Design review of a nanobody against Burkholderia RecU

The starting design was a 114-residue nanobody, modelled with its CDR loops against the C-terminal tail and a neighbouring hydrophobic patch of RecU, a Holliday junction resolvase from Burkholderia. Every structure and binding effect described here was computed, not measured.

Target sequence: MSIVWKDAESEFESFFAPFGKRAHVQRLTDTAYVRGSTGRAASFKDAQPSDYIITLEGTTFYAEVKSTQSEPSFPFSMIKKSQWAAARMVTAAGGHYRFYIRRETTKRWYVVPAVVFITHTAKSIRWHEIDGYLI

Starting nanobody: QVQLVESGGGLVQAEGSLRLSCLVSGDAAALGSWGWYRQAPGKQREFVARIYTSAKRIYADSVRGRFTISKDNSKKTLYLQMGSLQPEDTAVYYCRLHFYGVYWGQGTQVTVSS

Backbone model:
Amino acid sequence: MSIVWKDAESEFESFFAPFGKRAHVQRLTDTAYVRGSTGRAASFKDAQPSDYIITLEGTTFYAEVKSTQSEPSFPFSMIKKSQWAAARMVTAAGGHYRFYIRRETTKRWYVVPAVVFITHTAKSIRWHEIDGYLI
Amino acid sequence: QVQLVESGGGLVQAEGSLRLSCLVSGDAAALGSWGWYRQAPGKQREFVARIYTSAKRIYADSVRGRFTISKDNSKKTLYLQMGSLQPEDTAVYYCRLHFYGVYWGQGTQVTVSS
């Protein structure tokens, strides 16, 4: 099958391919646990802080991947409570948390440090307000 | 670890020209957007010019037509050609790279005398 970038996460991962071993791309997935029981299987999922942990040329950061058709703004409702909590805690600890956002109407990507969203006072941010983070 | 080093600043007379350079350590030049910002004494850092991965260029209104941003990925270098300089262009000019985070250079002083 030819490569088609319909899926934002697949395109995101492709950004790191040229770095070879200088990049480590670790996808974080929810874990379902099934324990043996006398009458029922039990399962649960742990919320992850982000979609990925990336180490690139010695720098490690959390990366959350989003995509949306929304215009003229990116709605913060797309960010889960667990992701907000992780973004705040990682940032407060001096770490790096970044949102990789594909604007589906243009297919262009914004790479936004979490502090930009954490310090923003509205419930959404207009695309032109983050033009400085467009790549 | 990405480092950005600006050069090419200095003292120039009004209506003169300067070319700023920004050398990047690492391979980020091909994958991110690059920009120039400036900060005059007592003012906030302000946007000057940006070049995207698509090669599209944008400029602040105050410099449109006088400044040209360009890049050479093989040399890992960003340029700002500044023409028709005015005293109001006096500032510390900062190189900015954006993809793996936001990286700033240390800045290079540009002083335009009347």

Numbering runs sequentially along each chain, without an antibody scheme. Binder S33, T53, R96 and H98 hydrogen-bonded to the backbone of the target's tail, G132 to I135, and binder Y52 lay against its L134 and I135. Binder L31 and F99 met F19 and F15, respectively, on a target helix. Binder Y100 rested on target L56, and binder D27 formed a salt bridge with target R22. Each candidate was made by editing the binder of the best design so far, called the parent.

The first candidate, R to S at position 96 in CDR3, was a large predicted regression from the parent. The arginine had hydrogen-bonded to the backbone of target G132, and with serine the model could not place the binder reliably. Serine was probably too short to supply that bond.

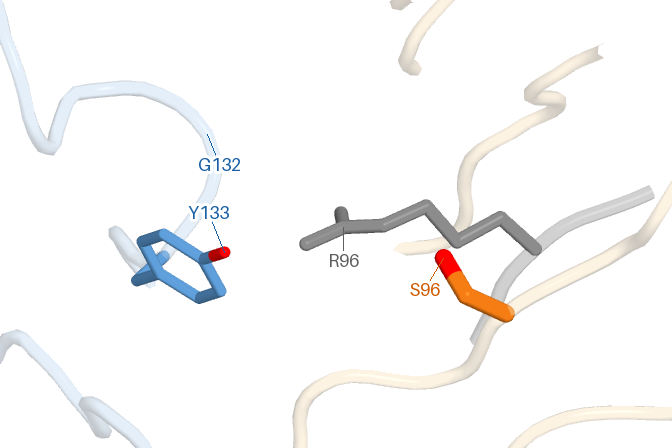
R to S at binder position 96 near target G132 and Y133, with the old side chain gray, the new one orange and target residues blue. In every panel, a dashed line is a polar contact in that particular model; the text follows the consensus of the predictions, so the two can differ.

With H to I at position 98, F to E at 99 and G to P at 101, the complex was predicted to be far less tight. No dependable pose emerged. Binder H98 had bonded to target V111 and Y133, and binder F99 had lain against F15 and I135. A charge among those hydrophobic residues may have been costly, but the edits were not separated.

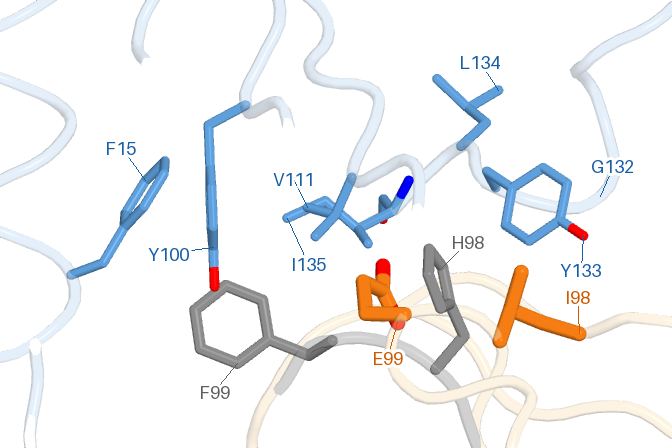
H to I at 98 and F to E at 99, overlaid on the parent's pose near target F15, V111, Y133 and I135.

Checked in silico, V to M at position 102 looked like a wash. The longer CDR3 side chain settled against target Y133, which valine had only grazed, and binder Y52 gained a bond to the backbone of target D131. These additions brought no clear benefit, and the parent was kept.

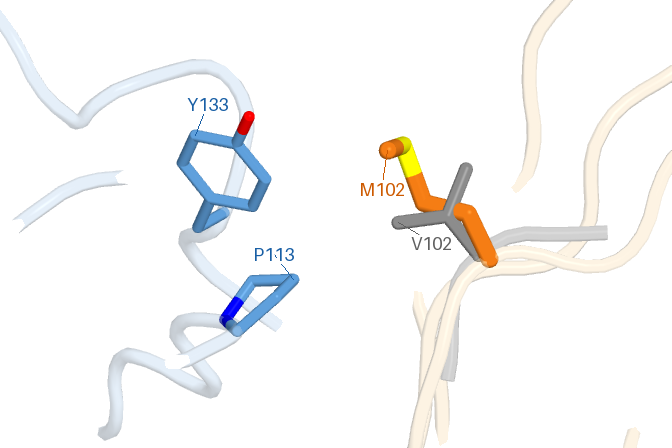
V to M at 102, with target P113 and Y133.

The binder with T to L at position 53, S to D at 54 and H to L at 98 was expected to bind more avidly, and it became the parent. In CDR2, L53 kept the backbone pairing with target I135 but lost threonine's other contacts there, while D54 formed a salt bridge with target R108, which serine had hardly reached. Binder L98 gave up histidine's hydrogen bonds and extended its packing from target V111 and Y133 to L134 and I135. Binder Y52 also bonded to the D131 backbone, and binder Y100 now met the target helix. Charge pairing and broader hydrophobic contact could both have contributed.

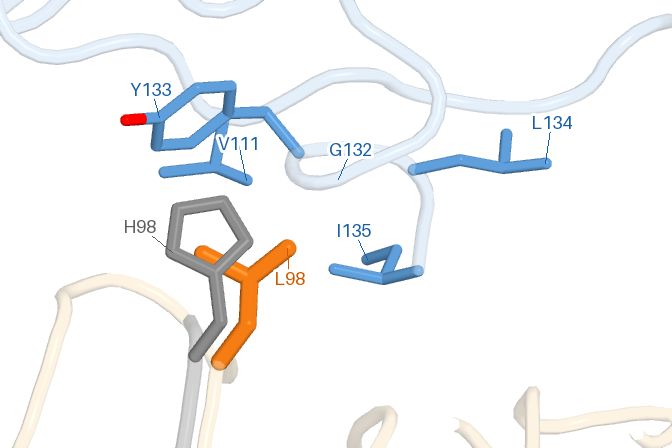
H to L at 98, with target V111 and G132 to I135.

When L to I at position 31 was introduced, predicted binding stayed about the same. This CDR1 leucine had no stable contact in the new parent, whereas isoleucine leaned on target F19. The contact was not enough to displace the parent.

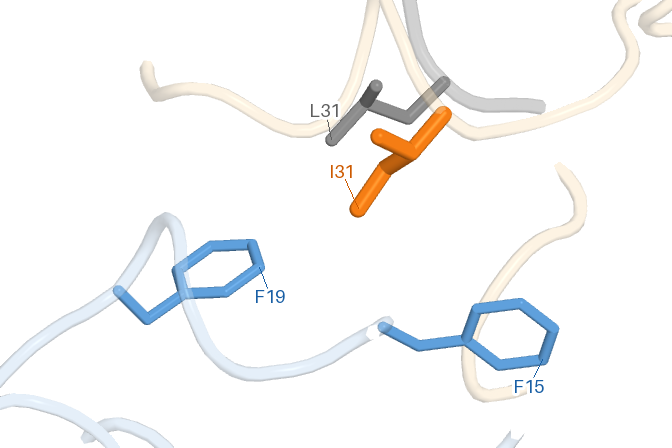
L to I at 31, with target F15 and F19.

A to P at position 29 gave no predicted change from the parent. Proline likewise reached target F19 from a previously disengaged CDR1 position. Adding contact with this ring again seemed to count for little, and alanine stayed.

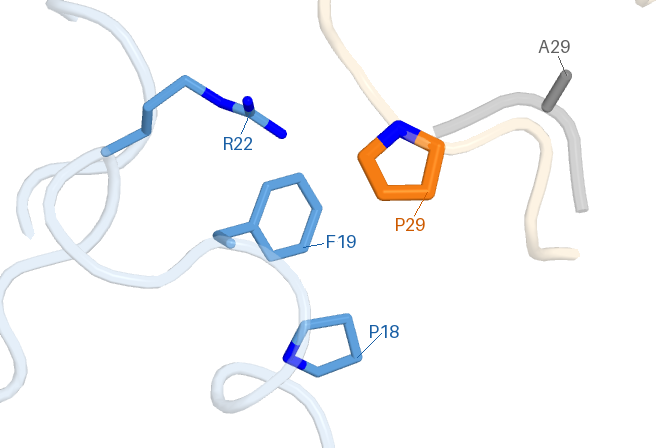
A to P at 29 near target P18, F19 and R22, with the parent overlaid on the new pose.

The complex carrying R to H at position 50, R to N at 96 and L to M at 98 was computed to hold much less tightly. Its pose was uncertain. Both arginines had met target G132, R50 by packing and R96 by a backbone hydrogen bond, and binder L98 had nestled against the tail. The earlier serine result made position 96 a likely contributor.

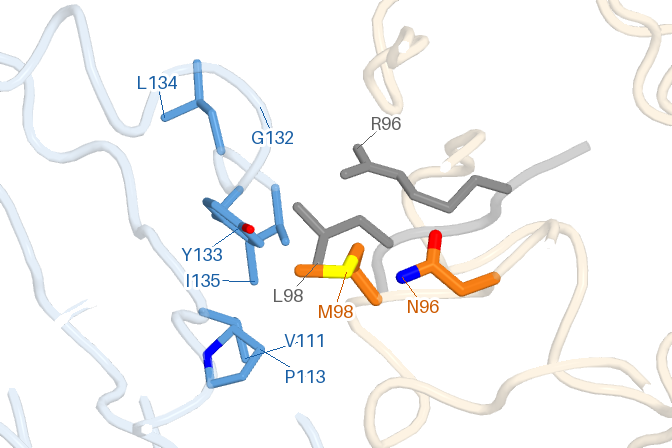
R to N at 96 and L to M at 98, with target V111, P113 and G132 to I135.

In silico, Y to D at position 52, L to S at 53 and Y to V at 100 together looked like a downgrade. Binder D52 gained a salt bridge with target R108 but lost tyrosine's contacts with D131 and L134, and binder L98 also left L134. Binder S53 still bonded to the I135 backbone, while binder V100 kept tyrosine's contacts with F15, F16 and F19 and added packing on the target's own Y100. The looser hold on the tail may have outweighed the gains.

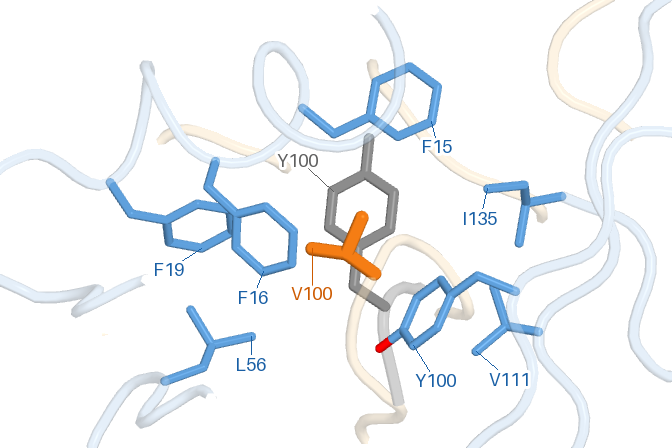
Y to V at 100, with target F15, F16, F19, L56 and Y100.

The binder with only Y to I at position 52 was expected to bind far less avidly. Tyrosine had covered target L134 and bonded to the D131 backbone, and the isoleucine variant found no convincing pose. Hydrophobicity alone apparently could not replace a long aromatic side chain with a polar tip.

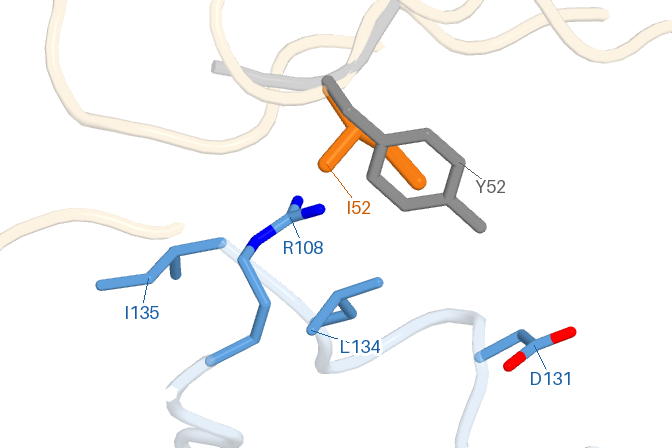
Y to I at 52, overlaid on the parent's pose near target R108, D131, L134 and I135.

When R to Q at position 96, Y to H at 100 and G to L at 101 were introduced, modelled binding weakened sharply. Binder Q96 lost the bond to target G132, H100 moved from the helix to target L56 and F61, and L101 met target T59. Binder Y52 lost its bond to D131, binder L98 left V111 and L134, and binder K56 came near the like-charged target R108. The tail again appeared poorly held, though no single edit could be blamed.

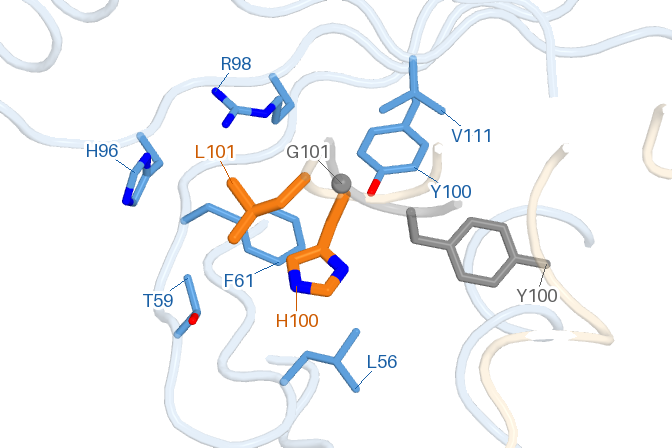
Y to H at 100 and G to L at 101, with target L56, T59, F61, R98 and Y100.

D to W at position 27, F to I at 99 and G to Y at 101 left the prediction level with the parent, which was kept. Binder W27 gave up the salt bridge with target R22 but also removed a like-charge approach to target E57. Binder I99 lost the contact with F19, and all the new side chains merely brushed the target. Binder L31 picked up F15, F16 and L56, perhaps offsetting contacts lost by binder Y52 and L98.

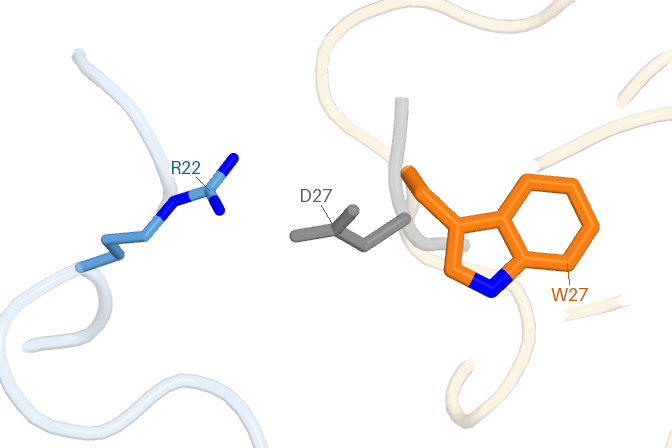
D to W at 27, with target R22.

The complex with R to E at position 50 was predicted to be much less tight. This CDR2 arginine had lain against target G132, and the glutamate variant could not be placed with confidence. The edit shortened the side chain and may also have introduced repulsion from the nearby target D131.

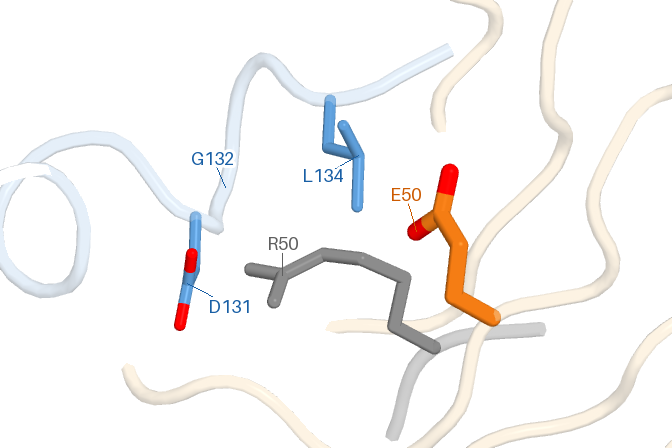
R to E at 50, with target D131, G132 and L134.

Checked computationally, S to L at position 33, F to L at 99 and Y to F at 100 looked like a major downgrade. No trustworthy pose remained. Binder F99 and Y100 had rested on the helix, and S33 in CDR1 had bonded to the backbone of target L134. Leucine lacks serine's hydroxyl and could have crowded the tail, although it was not tested alone.

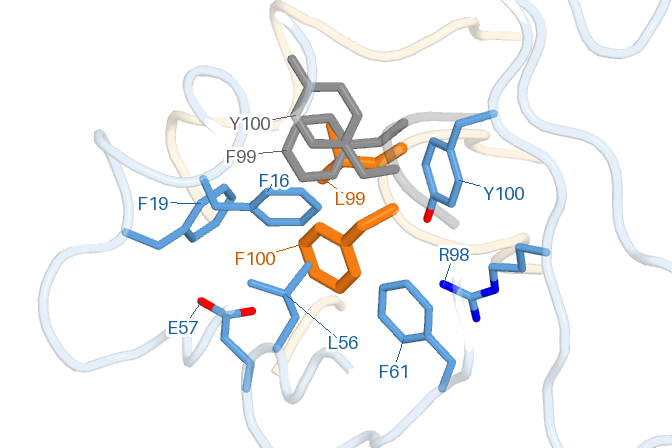
F to L at 99 and Y to F at 100, overlaid on the parent's pose near target F16, F19, L56 and F61.

The binder with Y to I at position 52, L to A at 98 and Y to T at 100 was expected to bind much less avidly. Its placement was unresolved. Alanine offered little to fill leucine's space beside target V111 and Y133, but isoleucine at 52 had already caused a large drop by itself, so little could be learned about the other edits.

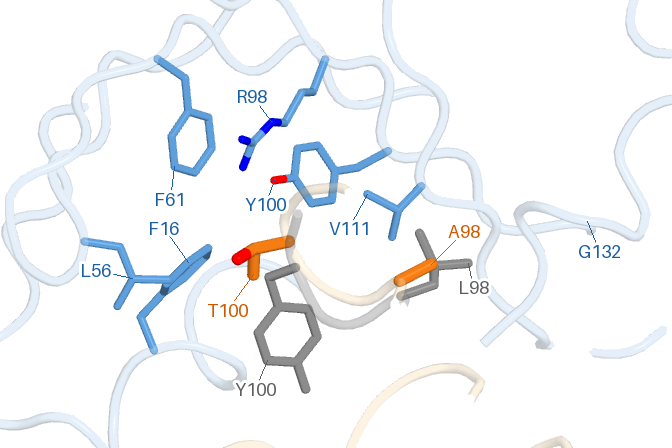
L to A at 98 and Y to T at 100, overlaid on the parent's pose near target F16, L56, Y100 and V111.

With L to G at position 53, D to M at 54 and G to L at 101, predicted binding fell steeply. The model settled on no clear pose. Methionine could not keep the salt bridge with target R108, and glycine may have loosened the backbone that paired with target I135. The part played by leucine at 101 remained unknown.

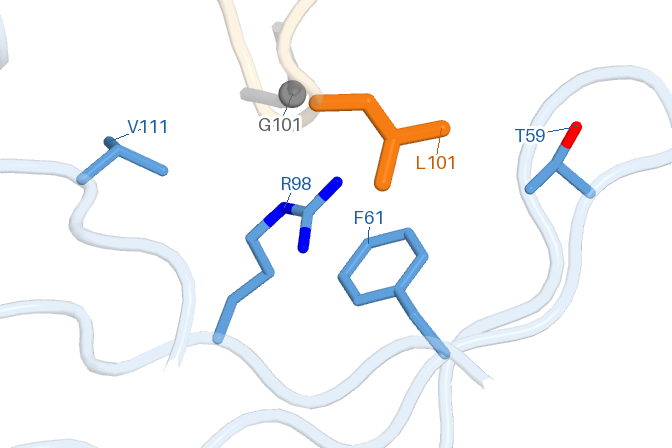
G to L at 101, with target T59, F61, R98 and V111.

Y to V at position 100, this time alone, was a predicted improvement and became the parent. Valine kept the backbone hydrogen bonds to target R98 and Y100 and packed against L56 instead of the helix, while binder F99 gained F15 and I135. The smaller side chain may have let CDR3 seat better. The earlier loss with this valine therefore probably came from the accompanying CDR2 edits.

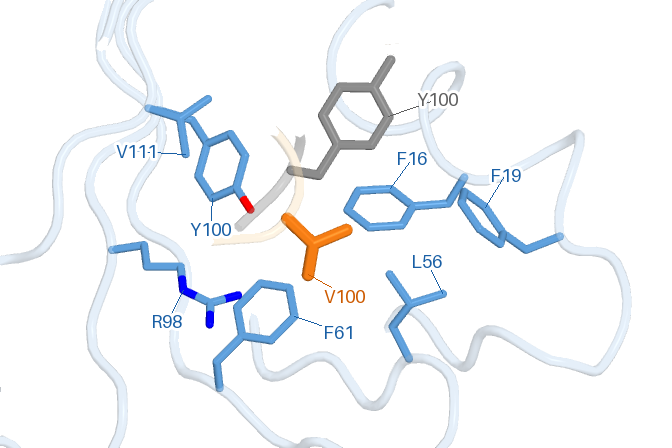
Y to V at 100, with target F16, F19, L56, R98 and Y100.

The complex with G to I at position 101 was predicted to bind far more tightly, and the edit was carried forward. Glycine had only skimmed target R98, whereas isoleucine packed against L56, F61 and R98. Binder V100 moved from L56 to F15 and lost its backbone bond to R98, and binder A28 reached F19. Isoleucine probably filled an unused hydrophobic space. Proline, leucine and tyrosine had brought no gain here, but each came with other edits and with tyrosine at 100 or its histidine replacement.

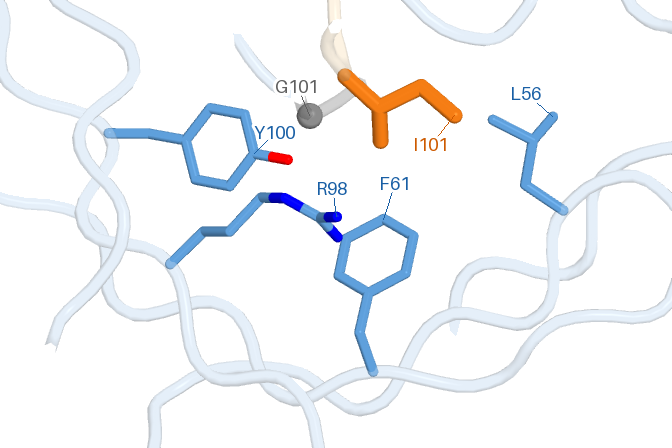
G to I at 101, with target L56, F61, R98 and Y100.

In silico, A to T at position 28, S to G at 33 and R to E at 50 looked like a severe downgrade, and the parent stood. Binder A28 had touched target F19, S33 had held L134 and I135, and R50 had met G132. The variant had no reliable pose, which glutamate at 50 could explain, given its earlier effect alone.

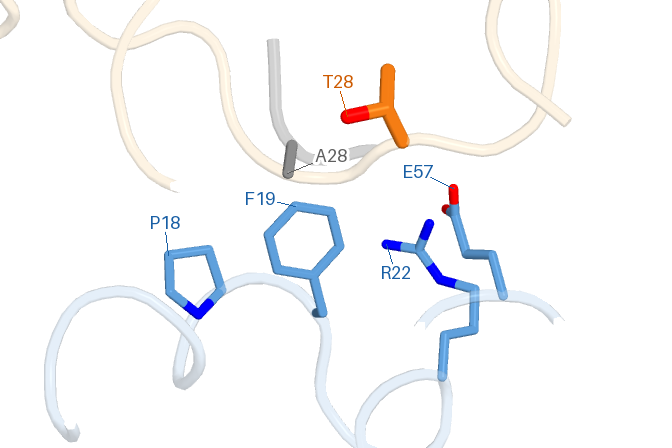
A to T at 28, with target P18, F19, R22 and E57.

The best design carried T to L at 53, S to D at 54, H to L at 98, Y to V at 100 and G to I at 101. It was predicted to bind far better than the start, with a confidently modelled interface.

Final nanobody: QVQLVESGGGLVQAEGSLRLSCLVSGDAAALGSWGWYRQAPGKQREFVARIYLDAKRIYADSVRGRFTISKDNSKKTLYLQMGSLQPEDTAVYYCRLLFVIVYWGQGTQVTVSS

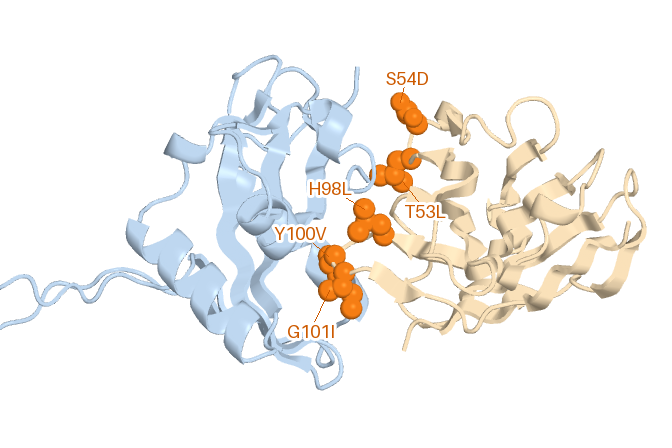
The whole final complex, with the target pale blue, the binder pale orange and side chains that differ from the start as orange spheres.

The predictions favored a binder that held the target's tail, D131 to I135, through R50, Y52 and R96, each of which proved costly to replace on its own. They also favored a small polar side chain at 33, an acidic one at 54 facing target R108, and leucine at 98 against target V111, Y133 and I135, although those preferences rested on combined edits. The clearest gains came from branched hydrophobic side chains in CDR3: valine at 100, which ended up beside binder F99 on the helix bearing target F15, F16 and F19, and isoleucine at 101 against target L56, F61 and R98. Extra contact from binder positions 29, 31 or 102 made little difference. The changes to avoid were a negative charge at 50, a shorter side chain at 96 and loss of the tyrosine at 52.